A phenylalanine, set in a loop close to an isoleucine, marked the binding site on the target, an SCP domain-containing protein from Mucoromycota. All structures and binding outcomes described here were computed, and none was tested by experiment.

The target sequence was: MRNSSSQAQLVLKLHNKYRAIHHAPALTWSSKLASSAHAWASQCDFKHSGDRYGENLALGYKDWNAAVGAWYDEGKHYNYNKGGFSIATGHFTQVVWKSTKQLGCAAVTCPKLGGTYYVCQYNPPGNVIDVHNAAFKRNVLKP

The starting design, an 89-residue minibinder, was: VPTFDAERSRLHQLGAPDPNGFQLVMTIEGETVTVTYEFSPEQRAEVQRILDRLNEIADEETEATDAESRALLARLVELAEQSPILSAQ

Computed backbone of the complex, before any changes:
Amino acid sequence: MRNSSSQAQLVLKLHNKYRAIHHAPALTWSSKLASSAHAWASQCDFKHSGDRYGENLALGYKDWNAAVGAWYDEGKHYNYNKGGFSIATGHFTQVVWKSTKQLGCAAVTCPKLGGTYYVCQYNPPGNVIDVHNAAFKRNVLKP
Amino acid sequence: VPTFDAERSRLHQLGAPDPNGFQLVMTIEGETVTVTYEFSPEQRAEVQRILDRLNEIADEETEATDAESRALLARLVELAEQSPILSAQ
Repeated sequence: MRNSSSQAQLVLKLHNKYRAIHHAPALTWSSKLASSAHAWASQCDFKHSGDRYGENLALGYKDWNAAVGAWYDEGKHYNYNKGGFSIATGHFTQVVWKSTKQLGCAAVTCPKLGGTYYVCQYNPPGNVIDVHNAAFKRNVLKP
Repeated sequence: VPTFDAERSRLHQLGAPDPNGFQLVMTIEGETVTVTYEFSPEQRAEVQRILDRLNEIADEETEATDAESRALLARLVELAEQSPILSAQ
């Protein structure tokens, strides 16, 4: 059985690798967010928790490297000049959101969902929708 | 004109799963798994139109586009407050 601390270190390292590419400060781990993410993942309901944190979900990936990679790879279609939220890029923009400071994640095997359920929570939340996409332009920097 | 803040965090997560539902396509060891976040068709269409318009006018900073942007954001807040998924917090 894998040590949950080693998975926490891996998922944090993956986020911070991608964030460095986009000039975003490194996240720090939050045990509060990790506990919240674990509680939600344990319900095995593939939907957002409705909590006040930012949140990325993934289902059925082999490991954290694959899940975080898939979130980040959405960025290949992101328009940095316009910014903004879209379903196609929303996981990427949260991963690299400059003003987000804390990360907490959990992965839970969910047989009824057909795979491992990955939940990451972010504080302060990213993907803030505002006039002229100002928050996106400030927080999602090109490489 | 309403403003967004951290108390509206679920709106800035509209991609996964926005209470209007969206498809995520994932590959697991060579197999494609499609996960759909479900919206009502009406809610999905309106939210998508709002987001598209916000992005279309994002670089046009005039009094008219300011006013339109604020109206679109107010409508988005209204829809979010009516959604069963968003209201379940």

Binder L51 lay against that phenylalanine, target F85, while the binder's second helix covered target I129 to V131. Each variant was made from, and compared with, the best design so far, termed the reference.

P17E+F22I changed a loop proline without a steady partner and a second-strand phenylalanine resting on target I87. Predicted binding was essentially unchanged, and the reference stood. The pose shifted, but I22 still met target I87, suggesting that an aliphatic side chain could serve there.

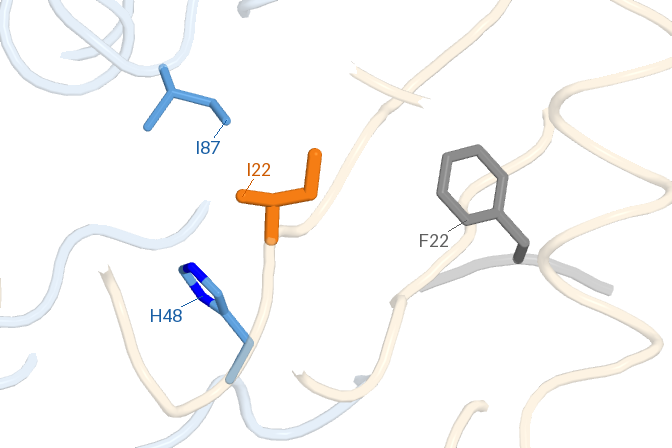
F22I near target H48 and I87, with the old binder overlaid on the new pose (old side chain gray, new orange, target residues blue). Here and below, any dashes link polar atoms that lie close in one sampled model; a bond that most other predictions lack is treated as absent in the text.

D59N+Q89A replaced a loop aspartate that touched target K82 and paired with K137, and the terminal glutamine, hydrogen-bonded to the backbone of target G50. The calculation disfavored it. No reliable pose emerged, so the loss of these polar links was only a plausible cause.

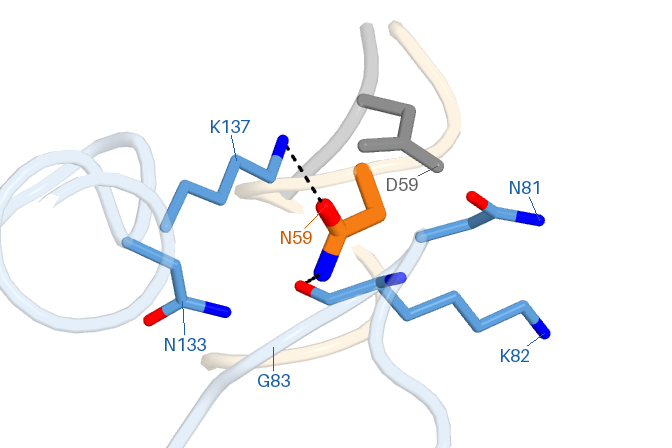
D59N with target K82, N133 and K137.

L14W+M26L altered two strand residues that lacked stable target contacts. The variant was level with the reference in silico and was not kept. In a shifted pose, W14 grazed target F85 and N127 and L26 met I129, gains perhaps offset by binder L73 leaving target V131.

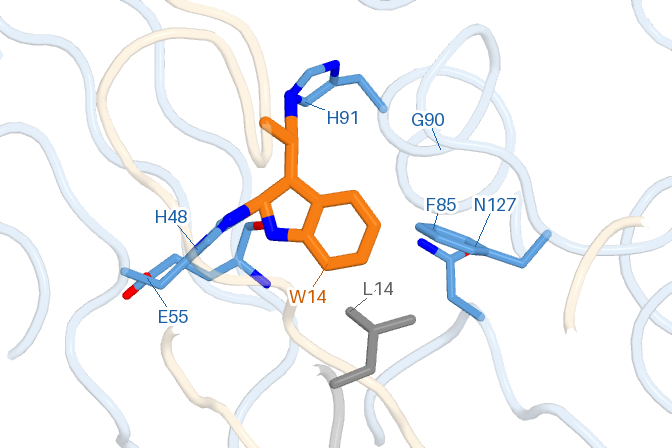
L14W near target F85 and N127, with the old binder overlaid on the new pose.

Q13M+D66T exchanged a first-strand glutamine with no lasting contact and a second-helix aspartate that brushed target V131 and H132. Predicted binding was far stronger, and this became the reference. As the binder repositioned, M13 settled against target F85 and I129, and T66 hydrogen-bonded to target H132. The backbones of binder M13 and L11 paired with those of target N127 and I129, while binder L14 and G15 reached target H48. Methionine may have anchored the strand on a hydrophobic patch, although neither substitution was tested alone.

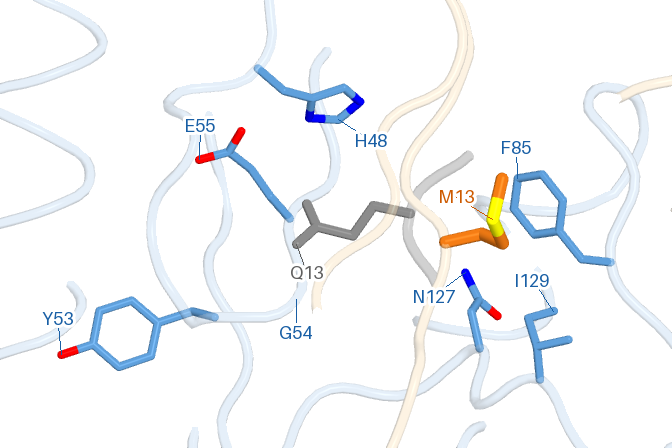
Q13M with target F85, N127 and I129.

Q43A+R44V affected two first-helix residues, neither in steady contact with the target. It outperformed the reference in silico and was carried forward. The new residues made no steady contact either, leaving the gain unexplained by the interface.

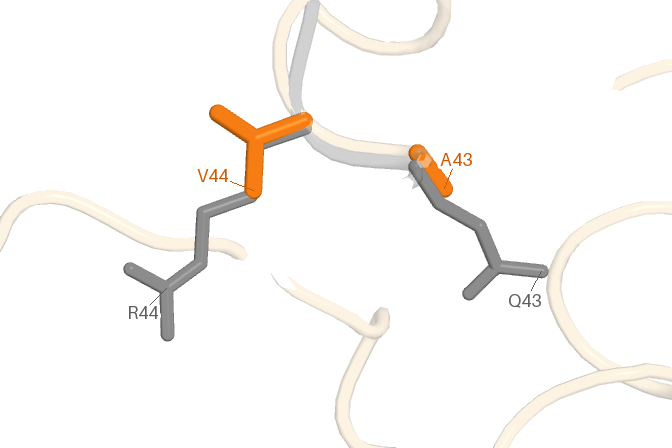
Q43A+R44V, with no target residue near enough to draw.

T66D+S69A replaced the threonine bonded to target H132 and a serine of the same helix lying on target V131. Predicted binding weakened. A69 retained its contact, whereas D66 only skimmed target V131 and H132, making the lost hydrogen bond the likelier cause.

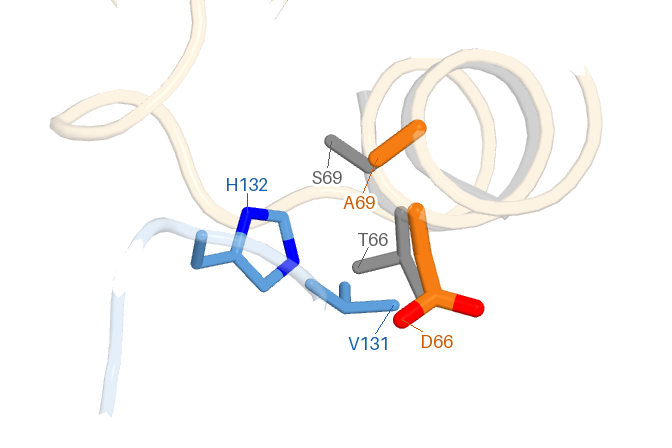
T66D+S69A with target V131 and H132.

L11V+L14E changed two first-strand leucines, one backbone-paired with target I129 and the other resting on target H48. The calculation strongly disfavored the pair. V11 preserved the pairing and E14 hydrogen-bonded to target H48, but its carboxylate sat near target E55, where repulsion probably outweighed the new bond.

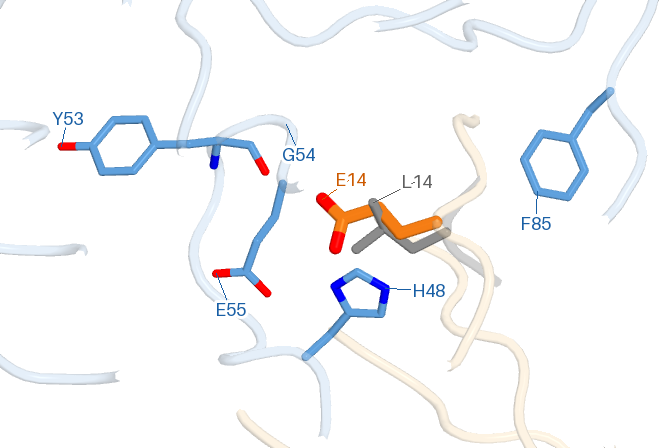
L14E with target H48, E55 and F85.

H12R+Q23L substituted a first-strand histidine touching target P125 and V128 and a second-strand glutamine touching target H48. Favored by the calculation, it became the reference. R12 stayed on target P125 and hydrogen-bonded to the backbone of R52 and Y53, while L23 remained on target H48 and binder S87 gained contact with target G50. Arginine's long reach toward backbone carbonyls and leucine's nonpolar surface against the histidine ring may both have helped.

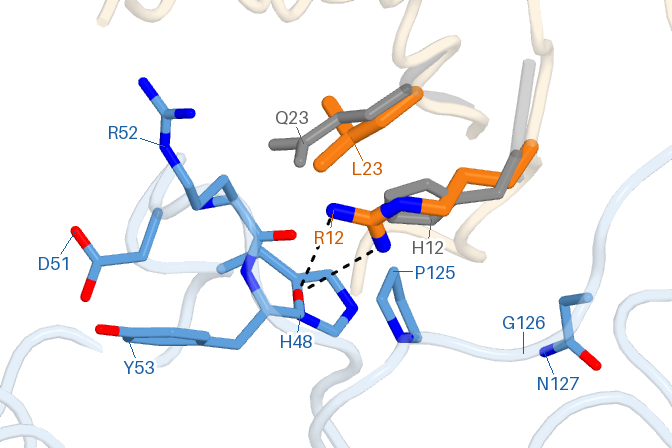
H12R+Q23L with target H48, R52, Y53 and P125.

E61P+S69A removed a loop glutamate that lay on target H132 and formed a salt bridge with K137, together with the serine on target V131. This variant underperformed by a wide margin in silico. It could not be placed with confidence; proline would have removed the charge pair and may have distorted the loop.

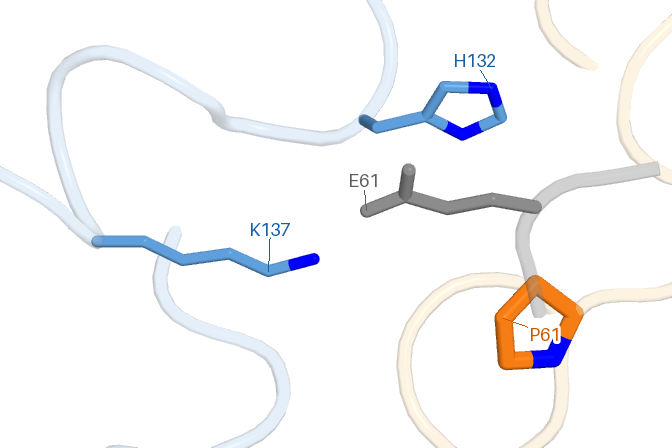
E61P near target H132 and K137, with the variant overlaid on the earlier design's pose.

F22P+S69A combined the same serine substitution with replacement of the phenylalanine now spanning target F85 and I87. Predicted binding was much weaker. Both positions kept their partners, but the pose moved, breaking the bonds from binder R12 to target R52 and from binder M13 to target N127. Proline, which lacks a backbone amide hydrogen, may have disturbed the binder's sheet.

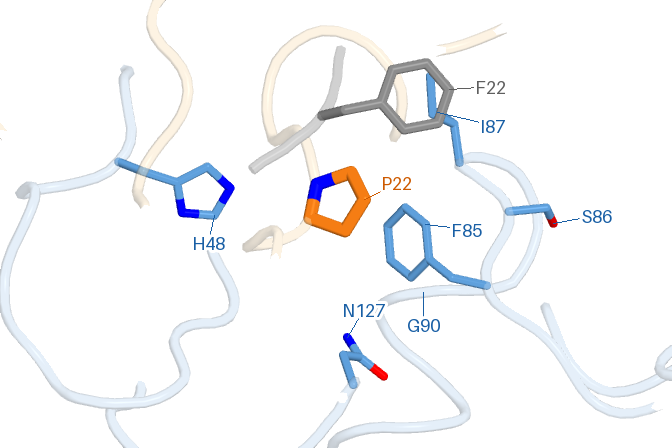
F22P near target F85, I87 and G90, with the old binder overlaid on the new pose.

L24V+L73E altered a strand leucine in marginal contact with target I129 and a second-helix leucine covering target I129 to V131. It was heavily disfavored by the calculation. V24 reached target I87, which binder F22 no longer touched, and E73 hydrogen-bonded to the backbone of target V131. Binder L11 and S69 also lost packing, suggesting that a carboxylate suited this largely nonpolar stretch poorly.

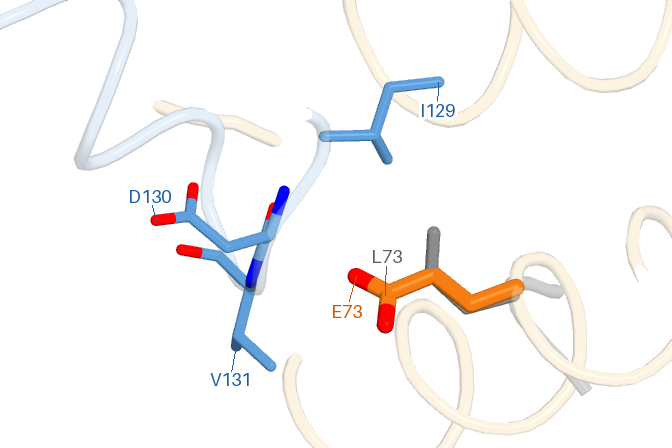
L73E with target I129, D130 and V131.

L11Y+L73Y placed tyrosines at two leucine positions that both rested on target I129. The variant fell far below the reference in silico. Y73 added hydrogen bonds to the backbone of target D130 and V131, but Y11 kept only its backbone pairing, and binder L86 and S87 lost their packing against target G50. The larger rings probably forced the accompanying shift in pose.

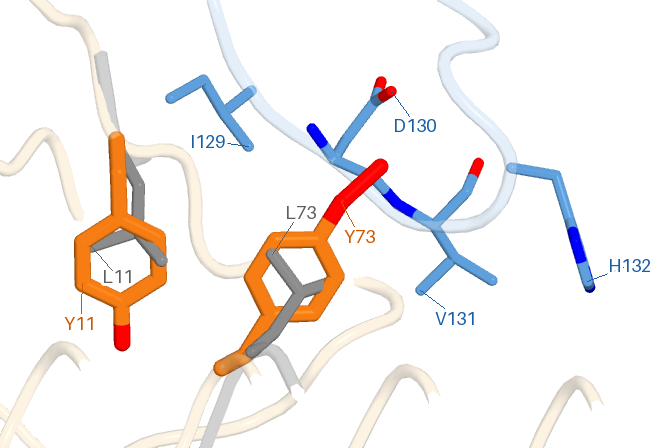
L11Y+L73Y with target I129 to H132.

M13Y+E56Q replaced the methionine on target F85 and I129 and a first-helix glutamate whose backbone bonded to target K82. Predicted binding dropped sharply. Those contacts survived, yet binder L11 and L73 no longer packed against target I129. Tyrosine may have crowded its neighbors, and removing a negative charge near the lysine could also have mattered.

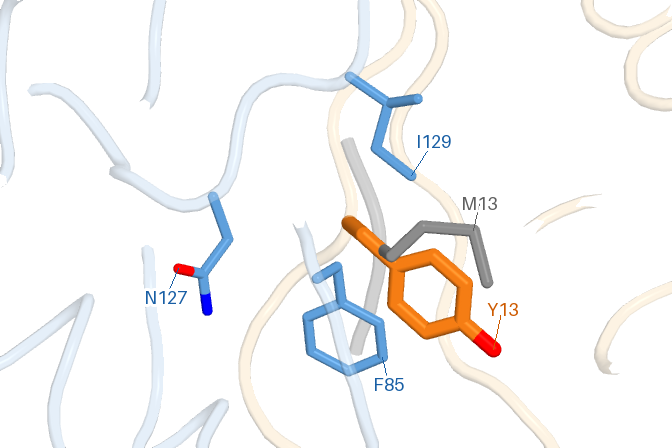
M13Y with target F85, N127 and I129.

G21Y+A58Y enlarged a strand glycine that grazed target I87 and a first-helix alanine nestled among target K82, H132 and N133. The calculation disfavored it by a large margin. Y21 engaged target H48, while Y58 left target H132 and N133 for N81 and K137. Binder E56 and D59 lost their links to target K82, consistent with too little room for a ring at position 58.

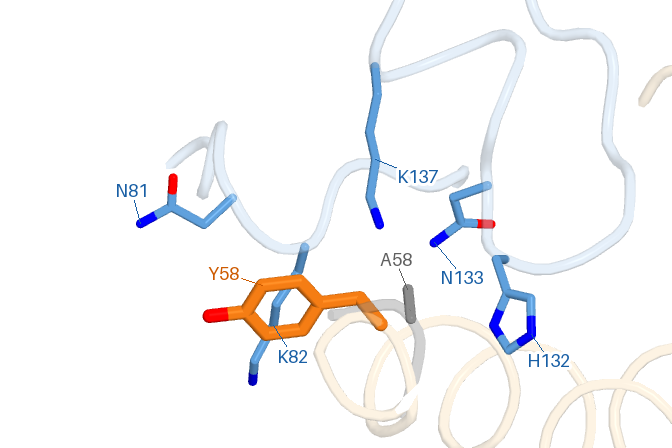
A58Y with target N81, K82, H132, N133 and K137.

M13Q+L23Q restored two original glutamines, removing the methionine on target F85 and I129 and the leucine on target H48. Much weaker predicted binding followed. In a shifted pose, Q23 bonded to the backbone of target D51 and Y53, but Q13 found no stable partner and binder L11 detached from target I129. This supported, without isolating, an anchoring role for methionine.

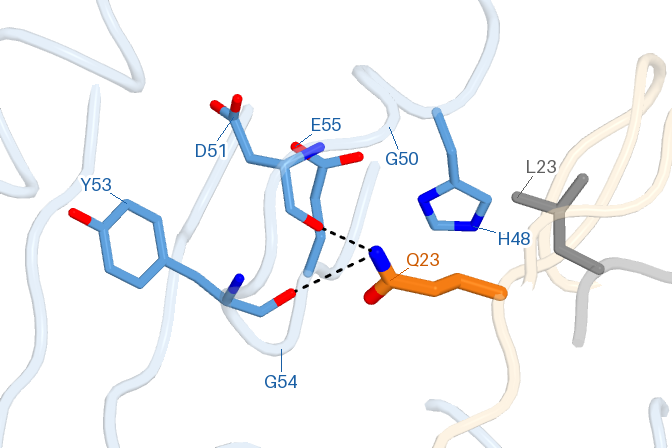
L23Q with target H48, D51 and Y53.

G15N+P17H changed a first-strand glycine whose backbone bonded to target H48 and the loop proline, by now seated on target F46, K47 and L57. It underperformed in silico. N15 kept the bond and added contacts with target I87, but H17 retained only target F46, so the lost proline packing may have outweighed the gain.

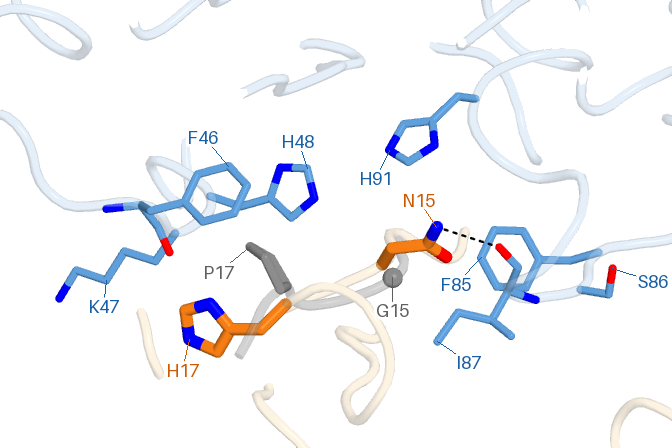
G15N+P17H with target F46, K47, H48 and I87.

The best design overall carried H12R+Q13M+Q23L+Q43A+R44V+D66T. Its interface was modelled with confidence, and its predicted binding was far stronger than that of the start.

Its sequence was: VPTFDAERSRLRMLGAPDPNGFLLVMTIEGETVTVTYEFSPEAVAEVQRILDRLNEIADEETEATTAESRALLARLVELAEQSPILSAQ

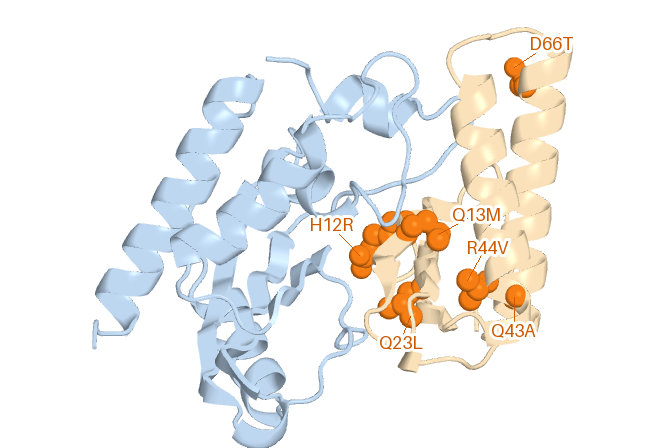
The final complex, with the target pale blue, the binder pale orange and side chains differing from the start as orange spheres.

The predictions favored a binder strand paired with the backbone of target N127 and I129, with leucine at position 11 and a flexible nonpolar methionine at 13 covering target F85 and I129. Around it, they favored arginine at 12 reaching the backbone of target R52 and Y53, leucines at 14 and 23 on target H48, proline at 17 against target F46, and a strand-compatible hydrophobic residue at 22 on target I87. On the helical side, the preferred design had a small residue at 58, acids at 59 and 61 facing target K82 and K137, threonine at 66 bonded to target H132, and leucine at 73.

Because substitutions came in pairs, these assignments remained inferences. The calculation disfavored variants with an acid near target E55 or I129, tyrosine at binder positions 11, 13, 58 or 73, or proline at 22 or 61, and new hydrogen bonds repeatedly failed to compensate for lost packing.